# Mutating a minibinder against an Aliidiomarina acyloxyacyl hydrolase

The target was acyloxyacyl hydrolase from Aliidiomarina, or possibly one domain of it.

Target sequence: MRIYIVLLLLSLSLPLNSHAKQMGVDYLAGEYSTSGIRIALQPMEPQQLPLWDLNWHLEASFNRWQQDAGDEHRQVNVLALSPVITRQFAALANRPVFWEFGIGVSLLDERLFAHKNMGSHFQFEDRIGVVLKVSDEHTLSLRYMHYSNAGLASNNPGMDFLSLSYRRGF

Starting minibinder sequence: SEELKQAQIDLLRLIIRIINIALADSKELLAENKAKHQQAKDDGDKKNEAKYGGKVTAYKHIIAFIEALLAFVQKQLAAVQNS

Backbone model:
Amino acid sequence: MRIYIVLLLLSLSLPLNSHAKQMGVDYLAGEYSTSGIRIALQPMEPQQLPLWDLNWHLEASFNRWQQDAGDEHRQVNVLALSPVITRQFAALANRPVFWEFGIGVSLLDERLFAHKNMGSHFQFEDRIGVVLKVSDEHTLSLRYMHYSNAGLASNNPGMDFLSLSYRRGF
Amino acid sequence: SEELKQAQIDLLRLIIRIINIALADSKELLAENKAKHQQAKDDGDKKNEAKYGGKVTAYKHIIAFIEALLAFVQKQLAAVQNS
Repeated sequence: MRIYIVLLLLSLSLPLNSHAKQMGVDYLAGEYSTSGIRIALQPMEPQQLPLWDLNWHLEASFNRWQQDAGDEHRQVNVLALSPVITRQFAALANRPVFWEFGIGVSLLDERLFAHKNMGSHFQFEDRIGVVLKVSDEHTLSLRYMHYSNAGLASNNPGMDFLSLSYRRGF
Repeated sequence: SEELKQAQIDLLRLIIRIINIALADSKELLAENKAKHQQAKDDGDKKNEAKYGGKVTAYKHIIAFIEALLAFVQKQLAAVQNS
């Protein structure tokens, strides 16, 4: 608990260049009574790709996963860096709604978590989600997150979360 | 403030610790796959030679990425310590 508050405060205090554009927090709900907190930085404005009205941005994050009713291997820290593609596909109350898709990378500080041997500290971080820009400065997202090493290690059980995400501009 | 500076240092050190753990793990996995690749070559096992050769290549790229990330974060830590 205390370390999460300290990490949140630290992420808000890191020096950001003039191109840093959003930061925020996620609540993660996973299988086997797991949960997590994710603190994220989007250090650049979304950039337009030259095809299909796609945009992309980069997301860096620090995550703490935990198993609430678990025994051993109940916690893991995760660093992630992911390019994310977005495209507006709808509007809700005149606010844009985007889908998002990303394949990135992550580093775990433990191989074992929540009855799983993840096989390596390196994992790919995949996401697909829906993003609502509630205002010019505030964004809510719902995501499916999947972590796996894609068979690069002999054990590859994978780890799945649903994420409720808030981002704010700055 | 000195409290903010110390908090930044502690976070960067935690990040560096995680990176170093992942780097050591990835180097161990590279060595394991290099050995399996060589064994498949010695056995004439073309299917496993291709499989483990691909994994060797993947871990080399992963290690290069992790090493670049480590250097970047170490530079940030030094900058905060000297501020």

All structures and binding outcomes described here were predicted by computation, and none was checked by experiment.

## Isoleucine 21 to leucine

The first mutant changed isoleucine 21 to leucine in helix 1 of the binder, where Ile21 lay against the target's Asp109 and His121. Predicted affinity was higher than for the starting design, and the mutant became the reference, the design on which further mutations were made and judged.

Leu21 stayed against target Asp109 but no longer reached His121, and the binder's Asp25 lost its hydrogen bond to that histidine's side chain. Leucine generally suits a helix better than isoleucine, which branches close to the backbone. That may have helped, but the contacts themselves did not explain the gain.

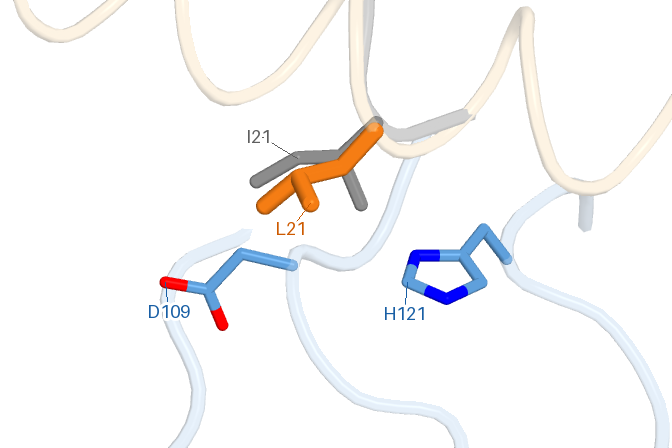
Isoleucine 21 to leucine near target Asp109 and His121, with the old side chain in gray, the new one in orange and the target's residues in blue. These views use one predicted model apiece and draw its polar contacts as dashes; a bond that most other predictions lack is treated as absent in the text.

## Aspartate 25 to serine and phenylalanine 65 to tyrosine

This mutant combined aspartate 25 to serine in helix 1 with phenylalanine 65 to tyrosine in helix 2. Asp25 formed a salt bridge with target Arg111, rested against target His121 and hydrogen-bonded to its backbone. Phe65 contacted the target's Leu81 and Val105.

The pair was predicted to weaken binding greatly and was discarded. No reliable bound arrangement emerged. Serine is too short and uncharged to replace the salt bridge, while tyrosine would bring a hydroxyl to a nonpolar patch, so either mutation could have been responsible.

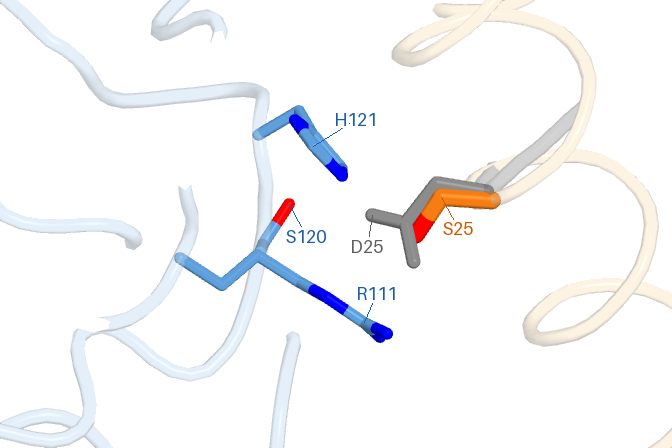
Aspartate 25 to serine, with target Arg111, Ser120 and His121.

## Leucine 11 to phenylalanine and isoleucine 15 to alanine

Leucine 11 to phenylalanine and isoleucine 15 to alanine altered neighboring turns of helix 1. Leu11 touched Leu7 and Leu10 on a target helix, and Ile15 touched Leu79 on a target strand. Together the mutations were predicted to strengthen binding, and both joined Leu21 in the reference.

Phe11 now met the target's Phe62, whereas Ala15 only grazed Leu79. Contacts between binder Ala7 and target Leu10, and between binder Ile18 and target Phe62, disappeared. Pairing the aromatic rings may have outweighed these losses, perhaps with the small alanine letting the helix settle, but neither mutation was tested alone.

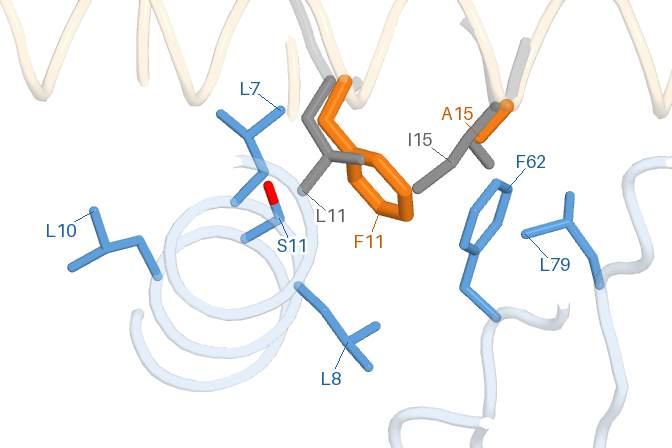
Leucine 11 to phenylalanine and isoleucine 15 to alanine, among target residues including Leu7, Leu10, Phe62 and Leu79.

## Leucine 14 to isoleucine and serine 26 to threonine

Leucine 14 to isoleucine was paired with serine 26 to threonine, both in helix 1. Leu14 leaned on the target's Phe62, and Ser26 made marginal contact with its Phe122. Predicted affinity was much lower, so the reference stood.

The mutant could not be placed on the target with confidence. Although both mutations look conservative, each adds a branch next to the backbone, which could have strained the helix or spoiled its fit. Their separate effects remained unknown.

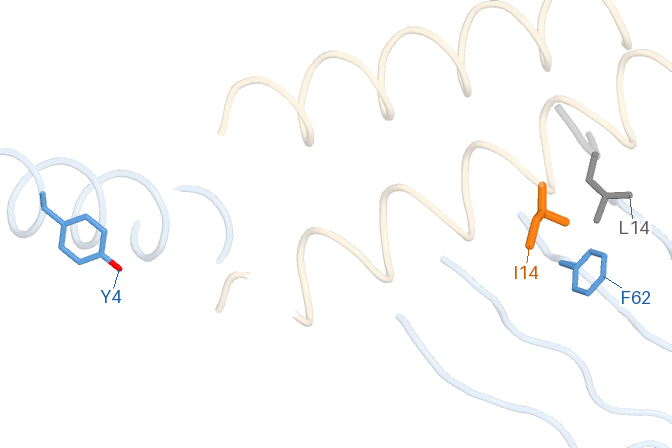
Leucine 14 to isoleucine, with target Tyr4 and Phe62.

## Glutamine 8 to lysine

The mutation of glutamine 8 to lysine fell early in helix 1, where Gln8 had no persistent contact with the target. It left predicted affinity about the same and was not kept. Lys8 merely brushed target Ser11, suggesting that the added positive charge found no useful partner.

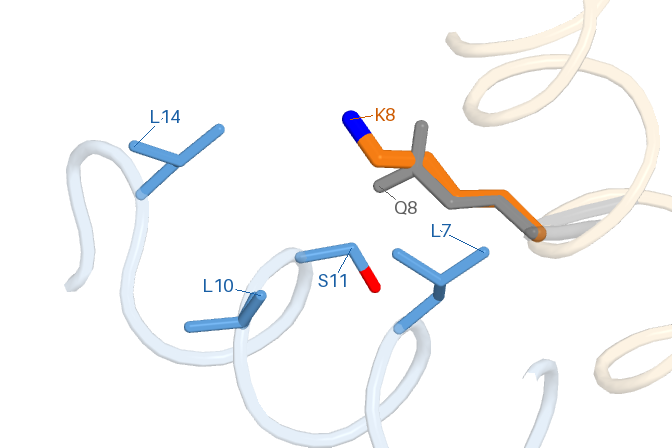
Glutamine 8 to lysine, with target Leu7, Leu10, Ser11 and Leu14.

## Alanine 15 to serine

Alanine 15 to serine added a hydroxyl to a helix 1 residue that lightly touched target Leu79. Predicted binding was essentially unchanged, and the reference retained alanine. Ser15 made the same glancing contact, so the position was probably too loosely engaged to distinguish between these small side chains.

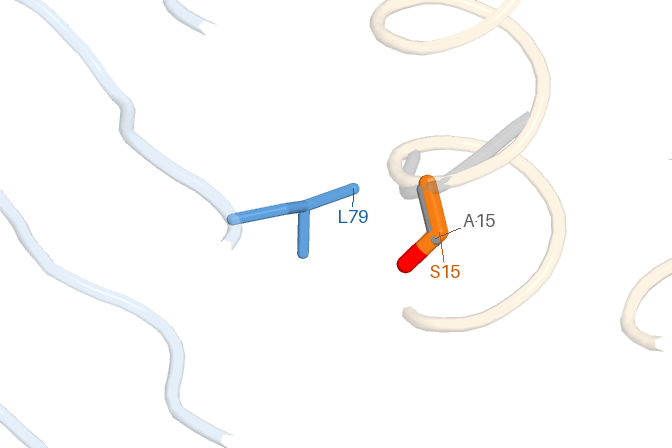
Alanine 15 to serine beside target Leu79, with the old binder superimposed on the new pose.

## Isoleucine 62 to valine

In helix 2, isoleucine 62 to valine shortened a binder side chain that sat against the target's Phe122. The mutation was predicted to weaken binding and was dropped.

Val62 still reached Phe122. Elsewhere, binder Leu29 gained contact with target Ser120, while binder Phe65 lost contact with target Leu81. With one carbon fewer, valine probably filled the space beside the aromatic ring less completely and may have altered how helix 2 was seated.

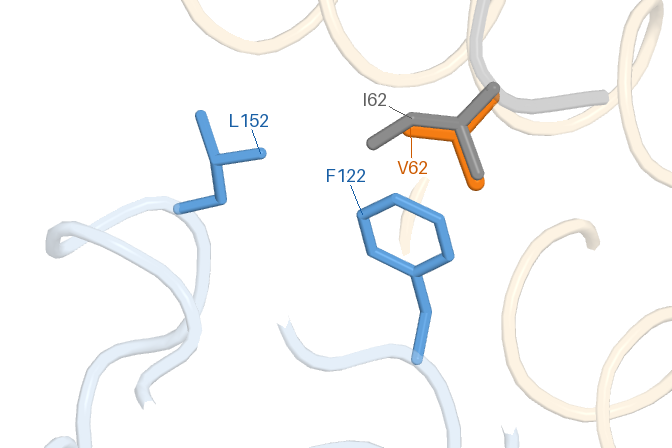
Isoleucine 62 to valine, with target Phe122 and Leu152.

## Valine 80 to leucine

Valine 80 to leucine enlarged a residue near the end of helix 2 that made no lasting contact with the target. Predicted affinity hardly moved, and valine stayed. Leu80 also failed to engage the target, consistent with a position outside the interface.

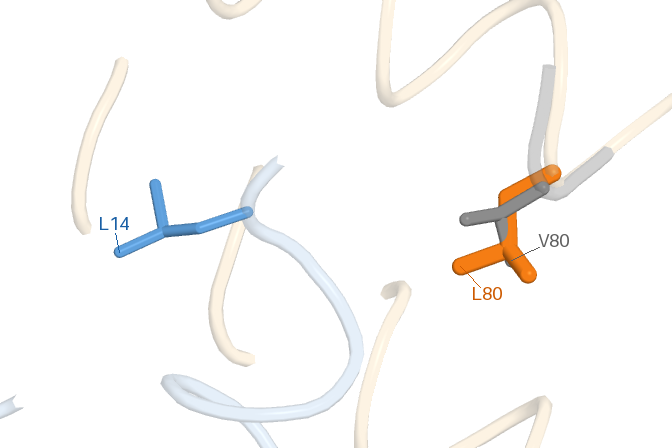
Valine 80 to leucine, with target Leu14.

## Alanine 22 to serine

Alanine 22 to serine placed a hydroxyl on helix 1 where Ala22 rested against target Leu107. Predicted affinity was higher, and Ser22 was carried forward along with Phe11, Ala15 and Leu21.

Ser22 kept the Leu107 contact, reached target His121 and formed a hydrogen bond to the backbone of target Leu108. The binder also gained a salt bridge from Glu28 to target Arg111, and its Leu4 and Leu29 met target Leu9 and Ser120, respectively. Meanwhile, binder Leu21 parted from target Asp109, and binder Phe65 from target Leu81.

The backbone hydrogen bond was a likely source of the gain, although the other rearrangements may have contributed. The same substitution had made no difference at position 15, illustrating that a hydroxyl tends to pay only when it has a partner.

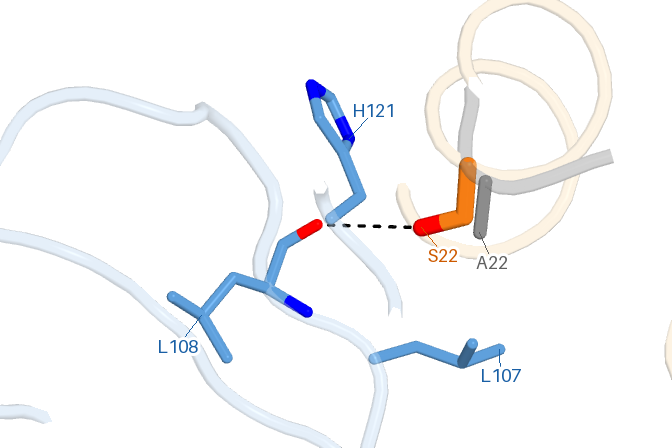
Alanine 22 to serine, with target Leu107, Leu108 and His121.

## Leucine 14 to isoleucine and alanine 58 to phenylalanine

Here leucine 14 to isoleucine in helix 1 accompanied alanine 58 to phenylalanine in helix 2. In the reference, Leu14 contacted target Ile3 and Phe62, and Ala58 lay against target Leu152. The combination was predicted to weaken binding severely and was set aside.

No dependable model of the complex was obtained. A phenyl ring may not have fitted where a methyl group already reached Leu152. However, both mutants containing Ile14 fared very poorly, which cast suspicion on that mutation too without isolating it.

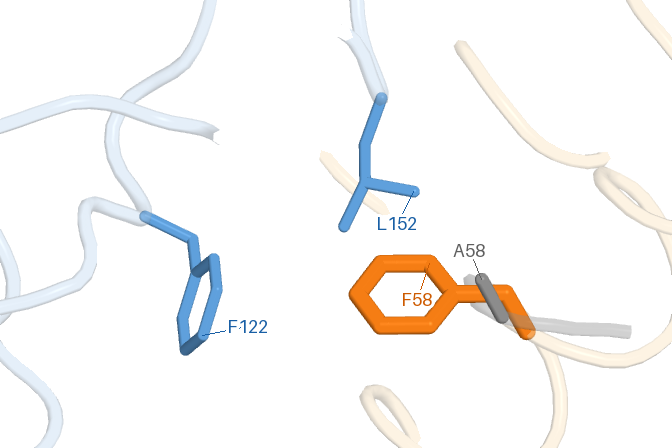
Alanine 58 to phenylalanine, with target Phe122 and Leu152.

## Serine 22 to asparagine

Serine 22 to asparagine replaced the helix 1 residue that touched target Leu107 and His121 and hydrogen-bonded to the Leu108 backbone. Predicted affinity was comparable, so serine remained in the reference.

Asn22 preserved those interactions and added a hydrogen bond to the backbone of target Phe122. Binder Leu21 regained target Asp109, while binder Phe11 lost a contact with target Leu7. The extra bond may have been offset by the cost of removing water from a larger polar group.

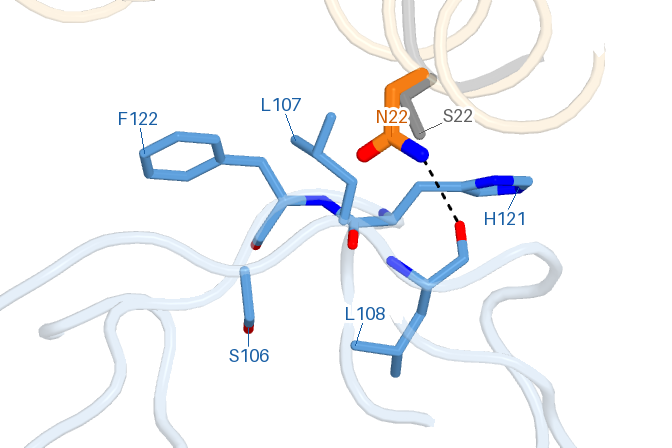
Serine 22 to asparagine, with target Ser106, Leu107, Leu108, His121 and Phe122.

## Isoleucine 18 to tryptophan

Isoleucine 18 to tryptophan changed a helix 1 residue nestled among the target's Leu79, Leu107 and Asp109. Predicted affinity was far lower, and the mutant was rejected.

Trp18 contacted target Phe62, Asn77, Val78, Leu79, Leu108 and Asp109 and hydrogen-bonded to the Leu108 backbone. Yet the binder shifted: its Phe11 and Leu14 came away from target Phe62, and its Ile19 from target Leu79. The bulky ring apparently made its own contacts at the expense of the fit along the helix.

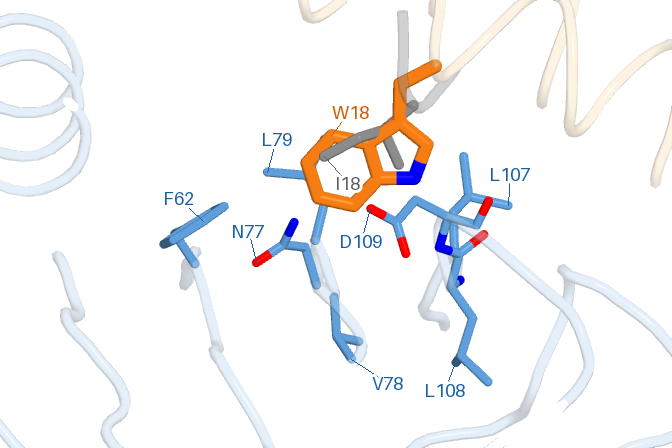
Isoleucine 18 to tryptophan, among target residues including Phe62, Asn77, Leu79, Leu107, Leu108 and Asp109.

## Leucine 69 to aspartate and phenylalanine 72 to methionine

Leucine 69 to aspartate and phenylalanine 72 to methionine were made together in helix 2. Leu69 just skimmed target Leu107, and Phe72 rested on target Pro15. The pair was predicted to leave binding much as it was, and neither mutation was adopted.

Asp69 remained at the fringe of Leu107, Met72 kept the Pro15 contact, and binder Gln76 picked up target Ser13. Position 69 was probably exposed enough to accept a charge, while methionine could supply nonpolar surface in place of the ring.

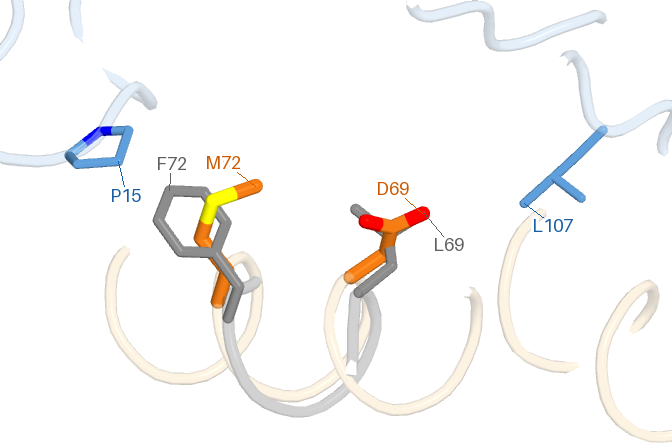
Phenylalanine 72 to methionine and leucine 69 to aspartate, with target Pro15 and Leu107.

## Leucine 29 to lysine and isoleucine 62 to valine

This mutant joined leucine 29 to lysine in helix 1 with isoleucine 62 to valine in helix 2. Leu29 lay against target Arg111 and Ser120, and Ile62 against target Phe122. Its predicted affinity was much lower than that of the reference, which was retained.

The bound position was too uncertain to assign contacts. Val62 alone had been unfavorable in an earlier reference, and the larger drop here suggested an added penalty from Lys29, possibly through repulsion by the positively charged Arg111.

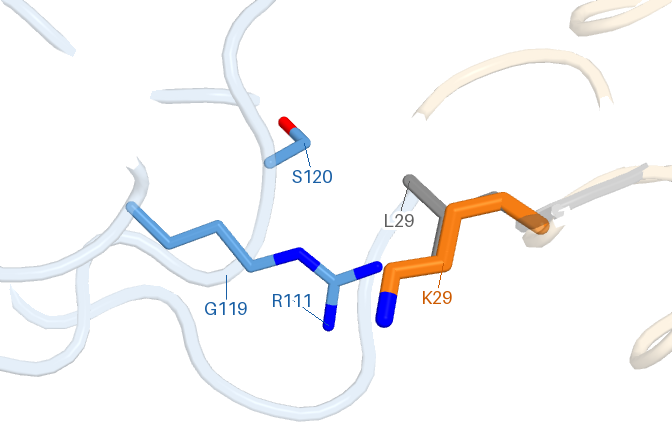
Leucine 29 to lysine near target Arg111, Gly119 and Ser120, with the mutant superimposed on the earlier design's pose.

## Isoleucine 18 to tyrosine

Isoleucine 18 to tyrosine returned to the helix 1 site bordered by target Leu79, Leu107 and Asp109. The mutation was predicted to weaken binding sharply, and isoleucine stayed.

Modelling gave no trustworthy placement for this mutant. Taken with the tryptophan result, the outcome suggested that the site had room for a compact aliphatic side chain but not for a large aromatic one.

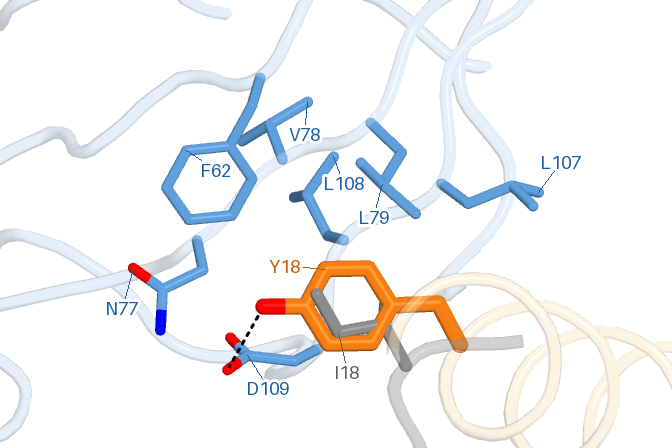
Isoleucine 18 to tyrosine, among target residues including Phe62, Leu79, Leu107 and Asp109.

## Phenylalanine 72 to arginine

Phenylalanine 72 to arginine replaced the helix 2 ring that lay on target Pro15. Predicted affinity was lower, and the mutation was not carried forward.

Arg72 left Pro15 and made only faint contact with target Leu16. Binder Leu4 lost target Leu9 and binder Ser22 lost target His121, although binder Leu21 recovered target Asp109. Since methionine had been tolerated here in a double mutant, the loss of nonpolar contact with the proline was a likelier cause than the loss of aromaticity.

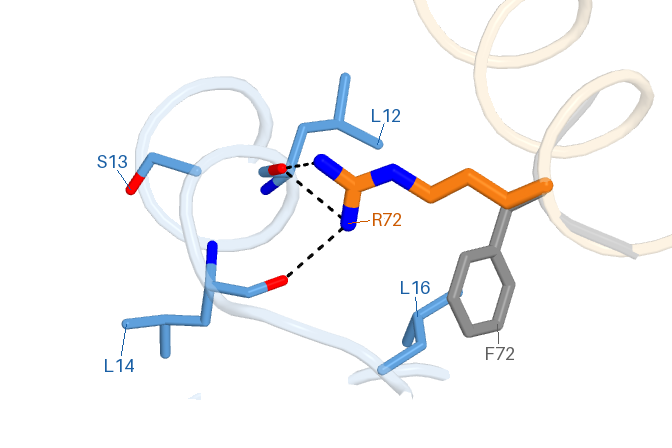
Phenylalanine 72 to arginine near target Leu12, Ser13, Leu14 and Leu16, with the old binder superimposed on the new pose.

## The final design and what the target favored

The best design combined leucine 11 to phenylalanine, isoleucine 15 to alanine, isoleucine 21 to leucine and alanine 22 to serine. Its predicted affinity was far higher than that of the starting design, and its interface was modelled with confidence.

Final minibinder sequence: SEELKQAQIDFLRLAIRIINLSLADSKELLAENKAKHQQAKDDGDKKNEAKYGGKVTAYKHIIAFIEALLAFVQKQLAAVQNS

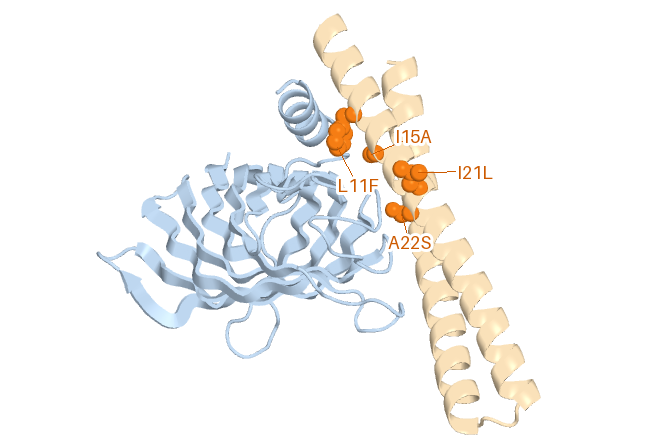
The whole final complex, with the target in pale blue, the binder in pale orange and the side chains that differ from the start as orange spheres.

Along binder helix 1, the predictions favored a nonpolar stretch followed by a more polar one. Phe11 and Leu14 met the target's N-terminal helix and Phe62, a small residue sufficed at 15, and Ile18 fitted against target Leu79, Leu107 and Asp109. Leucine was preferred to isoleucine at 21, despite having no steady contact in the final complex. Position 22 suited serine or asparagine, each able to hydrogen-bond to the target's Leu108 backbone. The acidic Asp25 and Glu28 paired with target Arg111, with the uncharged Leu29 alongside.

On helix 2, the predictions favored isoleucine over valine at 62, against target Phe122, and a nonpolar residue at 72, against target Pro15. Binder Lys55, Ala58 and Tyr59 gathered around target Leu152, with the lysine and tyrosine hydrogen-bonding to that loop's backbone. Binder Phe65 and Ile66 covered target Val105 and Leu107.

The clearest things to avoid, according to the predictions, were large aromatics at binder position 18, valine at 62 and arginine at 72. Binder Ile14, Ser25, Thr26, Lys29, Phe58 and Tyr65 also merited caution, though each appeared only in double mutants. The mutations tried at the peripheral positions 8, 69 and 80 brought no predicted benefit.